Student: The target is methylated-DNA--[protein]-cysteine S-methyltransferase from Corynebacterium: MSLLHGSTLAFCDTPLGTLRIVGTDNAVSRILFPHEALPDFPDLPDSPVTPPALQSSTAVDACVQQLREYFAGQRTSFDLALAPEESSGFQARVREELTRVGFGQRLTYSQLAGLAGNPRATRAAGSACARNPLPIVVPCHRIIRSDGTLGNYRGGSAAKTFLLGLEAQRS

The starting minibinder is: MKESLEEVIEYFEKNKDKMDEKELDKVEEKLMWFVENPENPEQHEKAYKYYRKVDKLLIKIEEEKEKQ

The two are predicted to dock like this:
């Protein structure tokens, strides 16, 4: 997965560490956890600087603000312009269904697969979740295994536990 | 946690043509640990690359079961 040149980068301090928010053309395209590599963005700055005199992405700034509100307990859903990462077929349907899993709700991977049109494609649904370029905003953390264990999460099990706990306490 | 990422990858590459779904699941789990706990960005990249390779094989197995 790679980003196009000309991306805007911002940083958002959260209880999960400093997230990197990347956008293209007034939409958010990627959210990265602190430990994740940024190999497809070699020309992006490493510092959290967006000078006032330079063009900024309104969508990226909105994303930073809404994430701050979410972690502060002031927001339970996101209203953001998202740049669709190229996806099609079942993967696209899974990501659409993910956007409908509400704050404090949880589904299993098999339930998500069923909603996306193929209840037998549990592993493919899990793959779509693990490759989600917009974690938290597109809430793949809300999908767990049928036995109640968390399953994989690109942000790590501690981050997934934190997000689920935060949502349970405020629901 | 005692296995290095390189040891996991070497095992996978040597045995992938003979691995069943259960064995591939175990390799994927080990790779995901390094994706979640990388020592540096290069290790994260490498772990994620191989995680995707194993994941594709597992999805193919899932798809073949559906077709009968």
């Amino acid at each position: 997965m790679s980003l196009l040149h000309g991306s805007t980068l911002a940083f958002c301090d959260t209880p999960l560490g400093t997230l990197r928010i990347v956008g293209t053309d007034n939409a958010v395209s990627r959210i990265l956890f602190p430990h994740e590599a940024l190999p497809d963005f070699p020309d992006l700055p490493d510092s959290p600087v967006t000078p006032p005199a330079l063009q900024s992405s309104t969508a990226v700034d909105a994303c930073v603000q809404q994430l701050r509100e979410y972690f502060a307990g002031q927001r339970t859903s996101f209203d953001l312009a998202l740049a669709p990462e190229e996806s099609s077929g079942f993967q696209a349907r899974v990501r659409e269904e993910l956007t409908r899993v509400g704050f404090g709700q949880r589904l299993t991977y098999s339930q998500l697969a069923g909603l996306a049109g193929n209840p037998r494609a549990t592993r493919a649904a899990g793959s779509a979740c693990a490759r989600n370029p917009l974690p938290i905003v597109v809430p793949c953390h809300r999908i767990i295994r049928s036995d109640g264990t968390l399953g994989n999460y690109r942000g790590g099990s501690a981050a997934k536990t934190f997000l689920l706990g935060l949502e349970a306490q405020r629901s | 946690m005692k296995e290095s990422l390189e040891e996991v990858i070497e095992y996978f590459e040597k045995n992938k043509d003979k691995m069943d779904e259960k064995e591939l699941d175990k390799v994927e789990e080990k790779l995901m640990w390094f994706v979640e706990n990388p020592e540096n960005p290069e290790q994260h990249e490498k772990a994620y690359k191989y995680y995707r390779k194993v994941d594709k094989l597992l999805i193919k197995i899932e798809e073949e079961k559906e077709k009968q």

All structures and outcomes here come from prediction rather than measurement.

Does Y48W improve recognition of the target?

Tutor: Yes, predicted recognition improves. On binder helix 3, Tyr48 only grazes target Ala130 and Arg131, whereas tryptophan rests against target Arg154. Its broader ring probably suits arginine's flat, charged end. Binder Asp55 also gains a salt bridge to target Arg131, although binder Glu28 loses one to target Arg123. Y48W is kept.

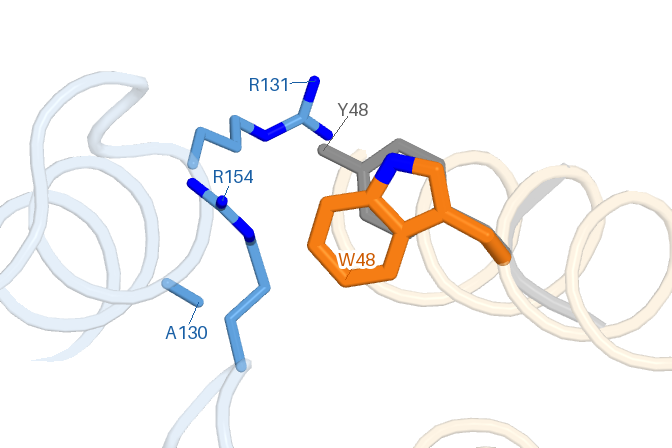
Y48W beside target Ala130, Arg131 and Arg154, with the old side chain gray, the new one orange and target residues blue. Here and below, any dashes link polar atoms that lie close in one sampled model; only those that persist from model to model count as bonds in the text.

Student: What is your verdict on E45L with D55Y: a help, a hindrance, or neither?

Tutor: A large predicted hindrance. In the best design so far, binder Glu45 lies against target Ala37 and Pro39, while Asp55 hydrogen-bonds to target Ser127 and pairs with Arg131. The mutant cannot be placed reliably. Losing the charge at 55 may matter, but neither substitution is tested alone.

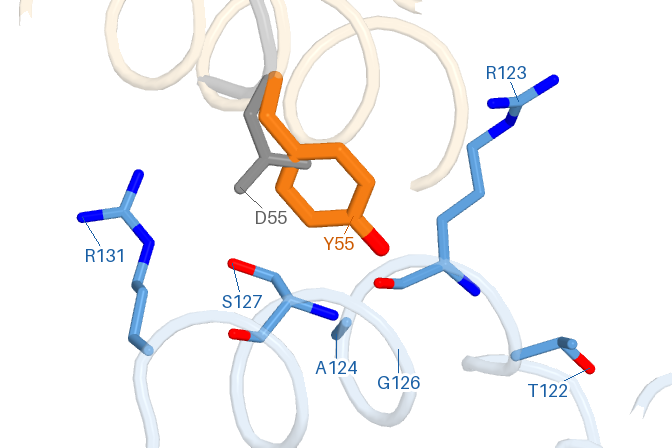
D55Y, laid onto the earlier design's pose, near target Arg123, Ser127 and Arg131.

Student: Is H44W deleterious to binding?

Tutor: No, it is predicted to be about neutral. Binder His44 touches target His35 and Glu36 and hydrogen-bonds to the Ala37 backbone. Tryptophan gives up that bond but covers target Glu36, Ala37 and Pro39, perhaps an even trade. His44 stays.

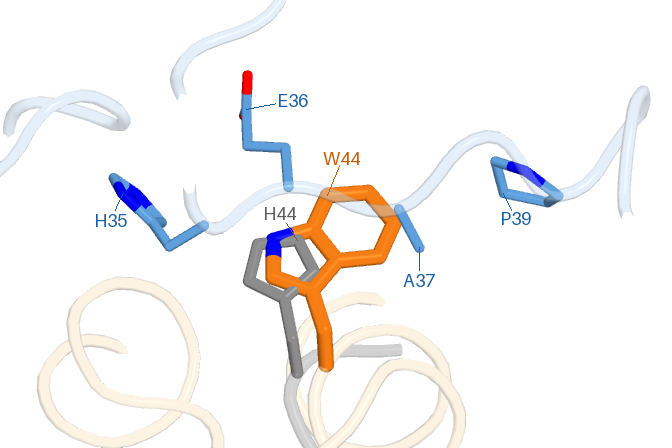
H44W with target His35, Glu36, Ala37 and Pro39.

Student: Do D55E and L58W improve recognition?

Tutor: No, predicted recognition worsens sharply, and no dependable bound arrangement emerges. Glutamate keeps binder Asp55's charge, but may be too long for its contacts with target Ser127 and Arg131. Tryptophan could also crowd target Arg123, where binder Leu58 rests. Either or both could be responsible.

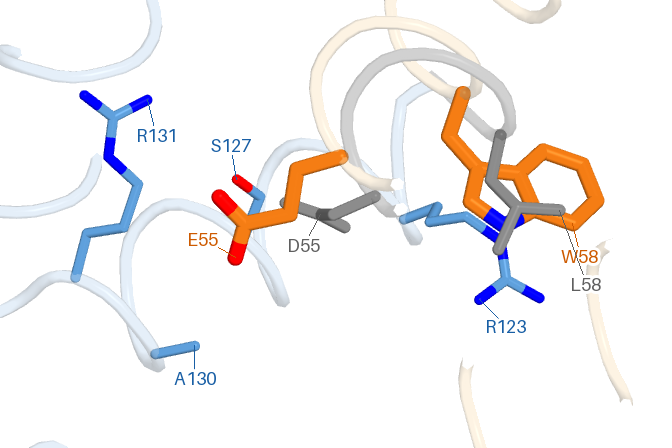
D55E and L58W with target Arg123, Ser127, Ala130 and Arg131.

Student: Is M32F a help, a hindrance, or neither?

Tutor: A help, by prediction. On binder helix 2, Met32 contacts target Asn152, while phenylalanine also reaches Ala130 and Tyr153. A rigid ring seems to fill this space more fully. Elsewhere, binder Glu28 regains its salt bridge, while binder Tyr51 loses its packing on target Ala130 and a hydrogen bond to Asn152. M32F joins Y48W.

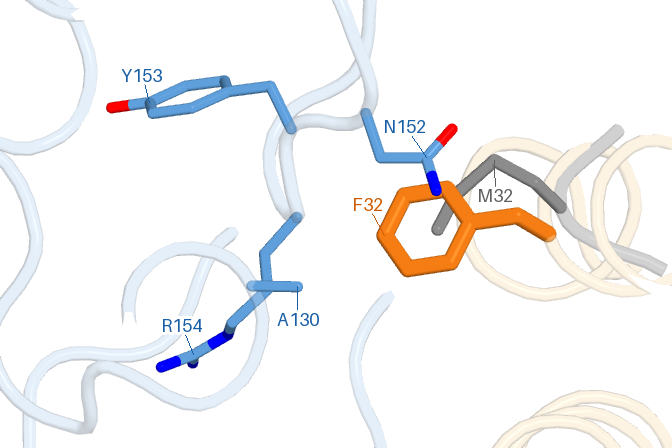
M32F with target Ala130, Asn152, Tyr153 and Arg154.

Student: Is D55K deleterious?

Tutor: Yes, severely so in the prediction. Lysine still touches target Ser127, but binder Asp55's hydrogen bond and salt bridge are gone. Placing a positive charge near target Arg131 probably turns attraction into repulsion.

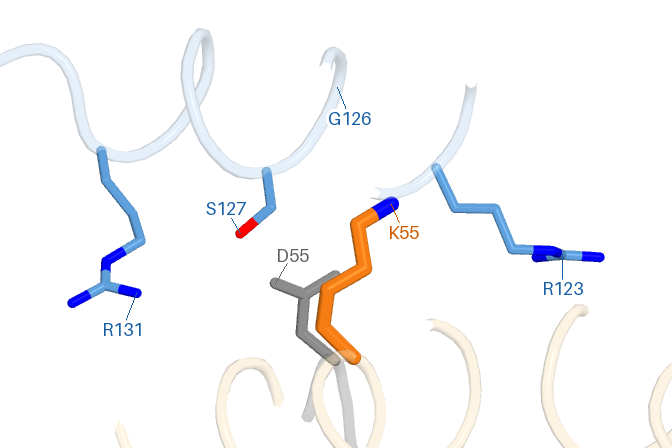
D55K with target Arg123, Gly126, Ser127 and Arg131.

Student: Does D55T with E66Y give better recognition?

Tutor: No, modelled recognition worsens. Binder Thr55, short and uncharged, scarcely reaches target Ser127 and Arg131. Binder Tyr66 preserves Glu66's contacts with target Asn118 and Arg120 and adds Ala121. That points toward position 55 as the cost, without proving it.

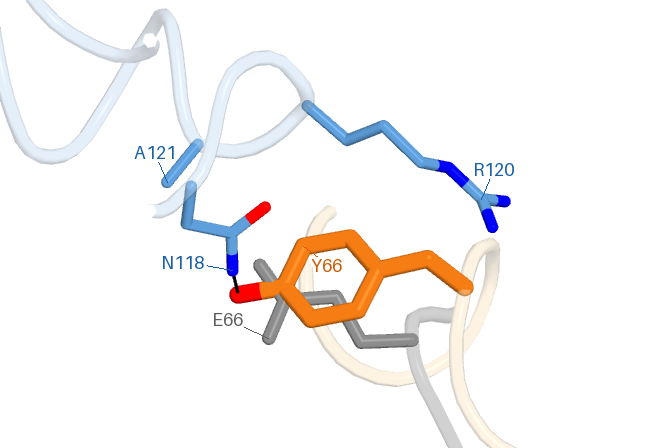
E66Y with target Asn118, Arg120 and Ala121.

Student: Do V35I and L58V help, hinder, or do neither?

Tutor: They hinder predicted binding. Binder position 35 only brushes target His35 with either side chain, and Val58 contacts target Arg123 as Leu58 does. Binder Glu28 loses its salt bridge, but that also happens with Y48W, so the contacts offer no clear explanation.

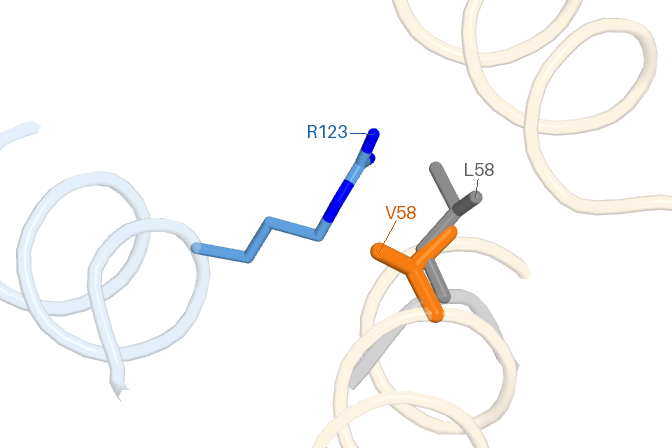
L58V with target Arg123.

Student: Does R52Q harm binding?

Tutor: No, the computed effect is roughly neutral. Both arginine and glutamine at binder position 52 lie against target Arg131. Removing a positive charge beside another might seem useful, but it brings no evident gain, and Arg52 stays.

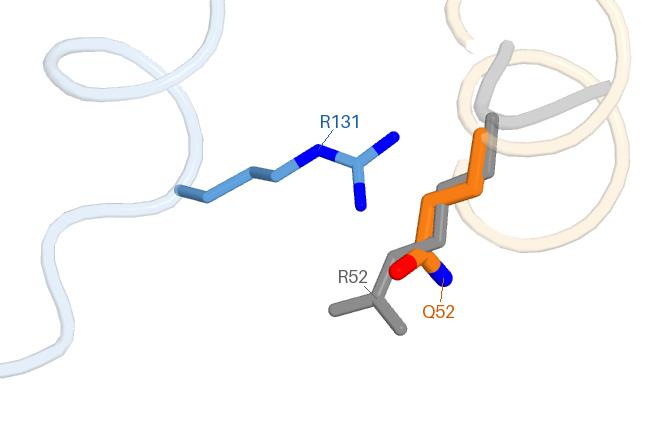
R52Q with target Arg131.

Student: Does F32L improve recognition?

Tutor: No, predicted recognition becomes far worse. Binder Leu32 retains contact with target Asn152 but loses Ala130 and Tyr153, resembling the original methionine. Being hydrophobic is apparently not enough here, and the ring's size and shape probably matter.

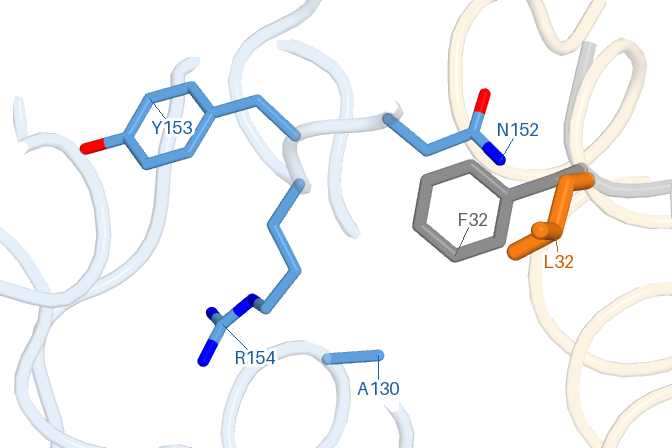
F32L with target Ala130, Asn152, Tyr153 and Arg154.

Student: How do you judge H44Y with E62Q: help, hindrance, or neither?

Tutor: A major predicted hindrance, leaving the binder's placement uncertain. In the best design so far, binder His44 bonds to the backbone of target Ala37, and binder Glu62 to that of target Thr122, Arg123 and Ala124. Those last residues begin a helix, where exposed backbone NH groups welcome a negative charge. Neutral glutamine may cap the helix less well, though H44Y could contribute too.

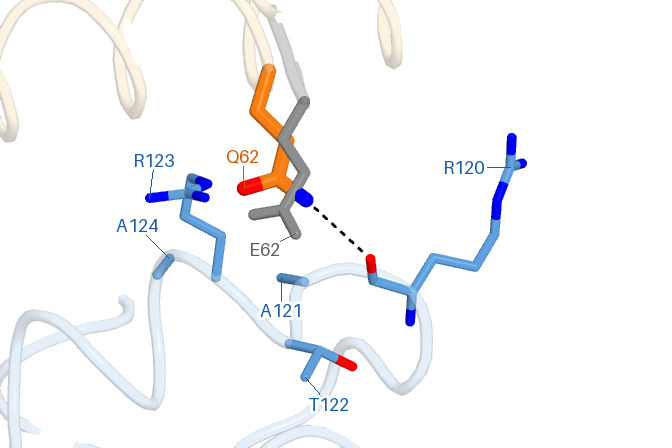
E62Q with target Thr122, Arg123 and Ala124.

Student: Is E62Y deleterious?

Tutor: Yes, it is predicted to be strongly deleterious. Binder Tyr62 makes no consistent target contact, so Glu62's backbone bonds disappear along with its packing against target Ala121 and Arg123. This single substitution supports the idea that the helix cap matters.

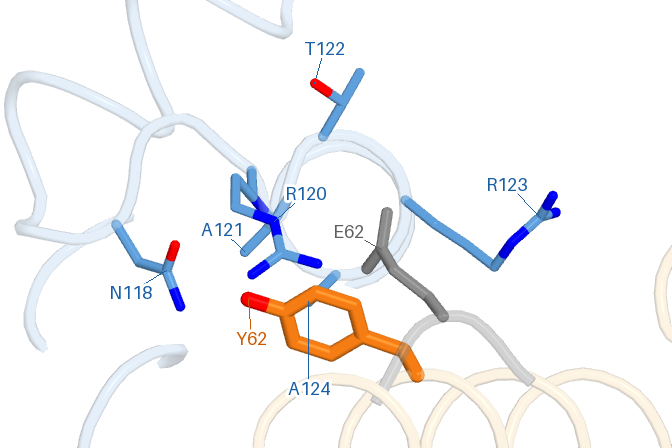
E62Y with target Ala121, Thr122, Arg123 and Ala124.

Student: Is recognition better with E45D and I59T?

Tutor: No, it is computed to be much worse, with no trustworthy bound structure. Aspartate shortens binder Glu45, which meets target Ala37 and Pro39. Threonine is smaller and more polar than binder Ile59, which meets target Arg123 and Ala124. Packing might suffer at either site.

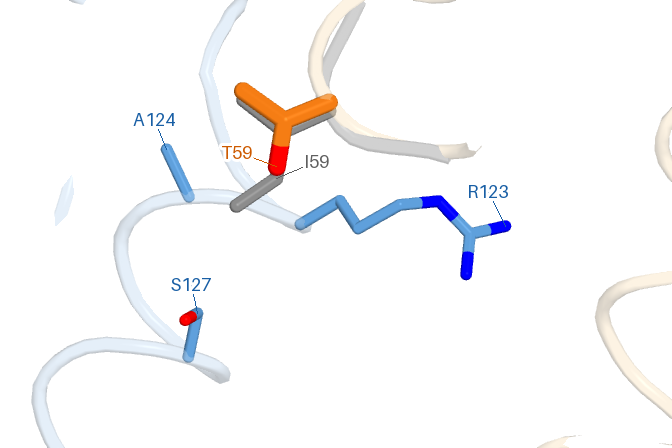
I59T, laid onto the earlier design's pose, near target Arg123, Ala124 and Ser127.

Student: Are Y51W and E66I a help, a hindrance, or neither?

Tutor: A predicted help. Binder Tyr51 only skims target Ser127, Ala130 and Asn152, whereas tryptophan settles against Ala130 and Arg131. Binder Ile66 gives up Glu66's bond to target Asn118, but still touches Arg120 and adds Ala121. Backbone hydrogen bonds now link binder Lys65 and Ile66 with target Arg120, and binder Glu28 switches from target Arg123 to Asn152. Closer packing at either substituted site could explain the gain. Both are carried forward.

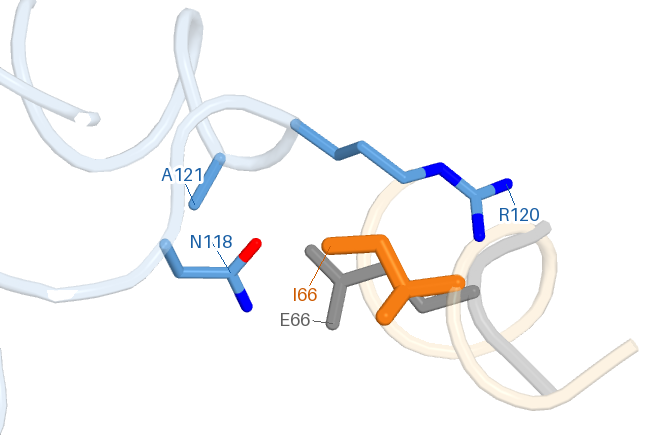
E66I with target Asn118, Arg120 and Ala121.

Student: On this background, is F32L deleterious?

Tutor: Yes, predicted binding declines. Leucine again keeps target Asn152 while losing Ala130 and Tyr153. Binder Trp48 also loses contact with target Arg154, and binder Glu28 its bond to target Asn152, so the ring may support its neighbors too.

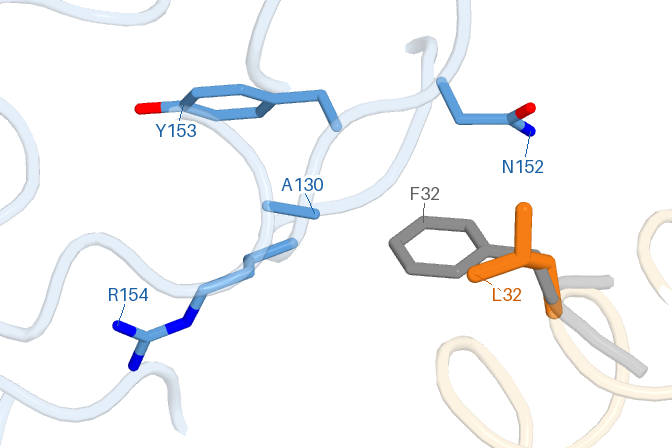
F32L near target Ala130, Asn152, Tyr153 and Arg154.

Student: And does E62Y improve recognition here?

Tutor: No, modelled recognition worsens. This time tyrosine touches target Arg123, but it replaces none of binder Glu62's backbone bonds, and binder Lys65 loses its bond to target Arg120. Packing seems a poor substitute for the cap.

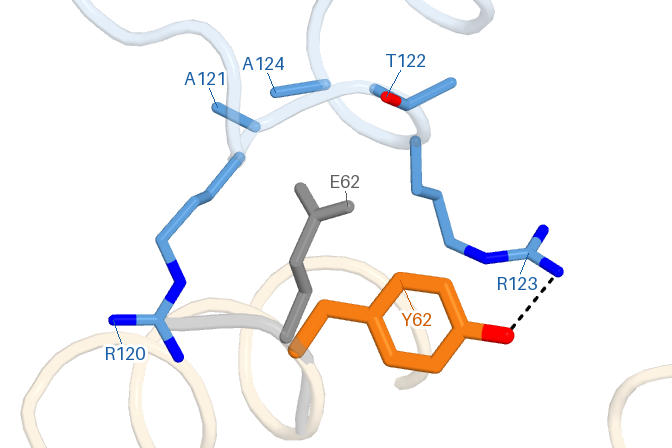
E62Y near target Arg120, Thr122, Arg123 and Ala124.

Student: Which design comes out best overall?

Tutor: The one carrying M32F, Y48W, Y51W and E66I. Its predicted binding is far better than the starting design's, and its interface is modelled with confidence.

Its sequence is: MKESLEEVIEYFEKNKDKMDEKELDKVEEKLFWFVENPENPEQHEKAWKYWRKVDKLLIKIEEEKIKQ

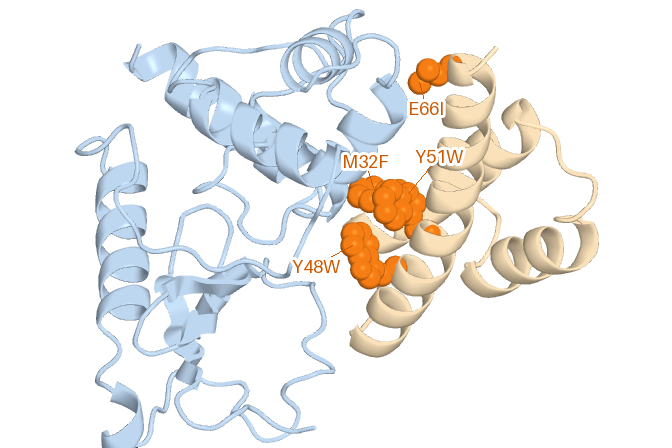
The final complex, with the target pale blue, the binder pale orange and side chains that differ from the start as orange spheres.

Student: What does this target want from a binder?

Tutor: The predictions favor well-placed acids and broad aromatic rings against an arginine-rich surface. Binder Glu62 caps the target helix at Thr122 to Ala124, and binder Asp55 engages target Ser127 and Arg131. Binder Glu21 and Asp25 also pair with target Arg123, though no mutant tests them.

For packing, they favor phenylalanine at binder position 32, spanning target Ala130, Asn152 and Tyr153, and tryptophan at 48, against target Arg131 and Arg154. Binder Trp51 and Ile66 are favored as a pair. Binder Leu58 and Ile59 seem worth keeping, although they are only changed alongside other residues, while positions 44 and 52 tolerate tryptophan and glutamine, respectively.

The predictions argue against leucine at 32, lysine at 55 and tyrosine at 62. Every mutant that replaces Asp55 or Glu62 fares worse, so both are best left in place.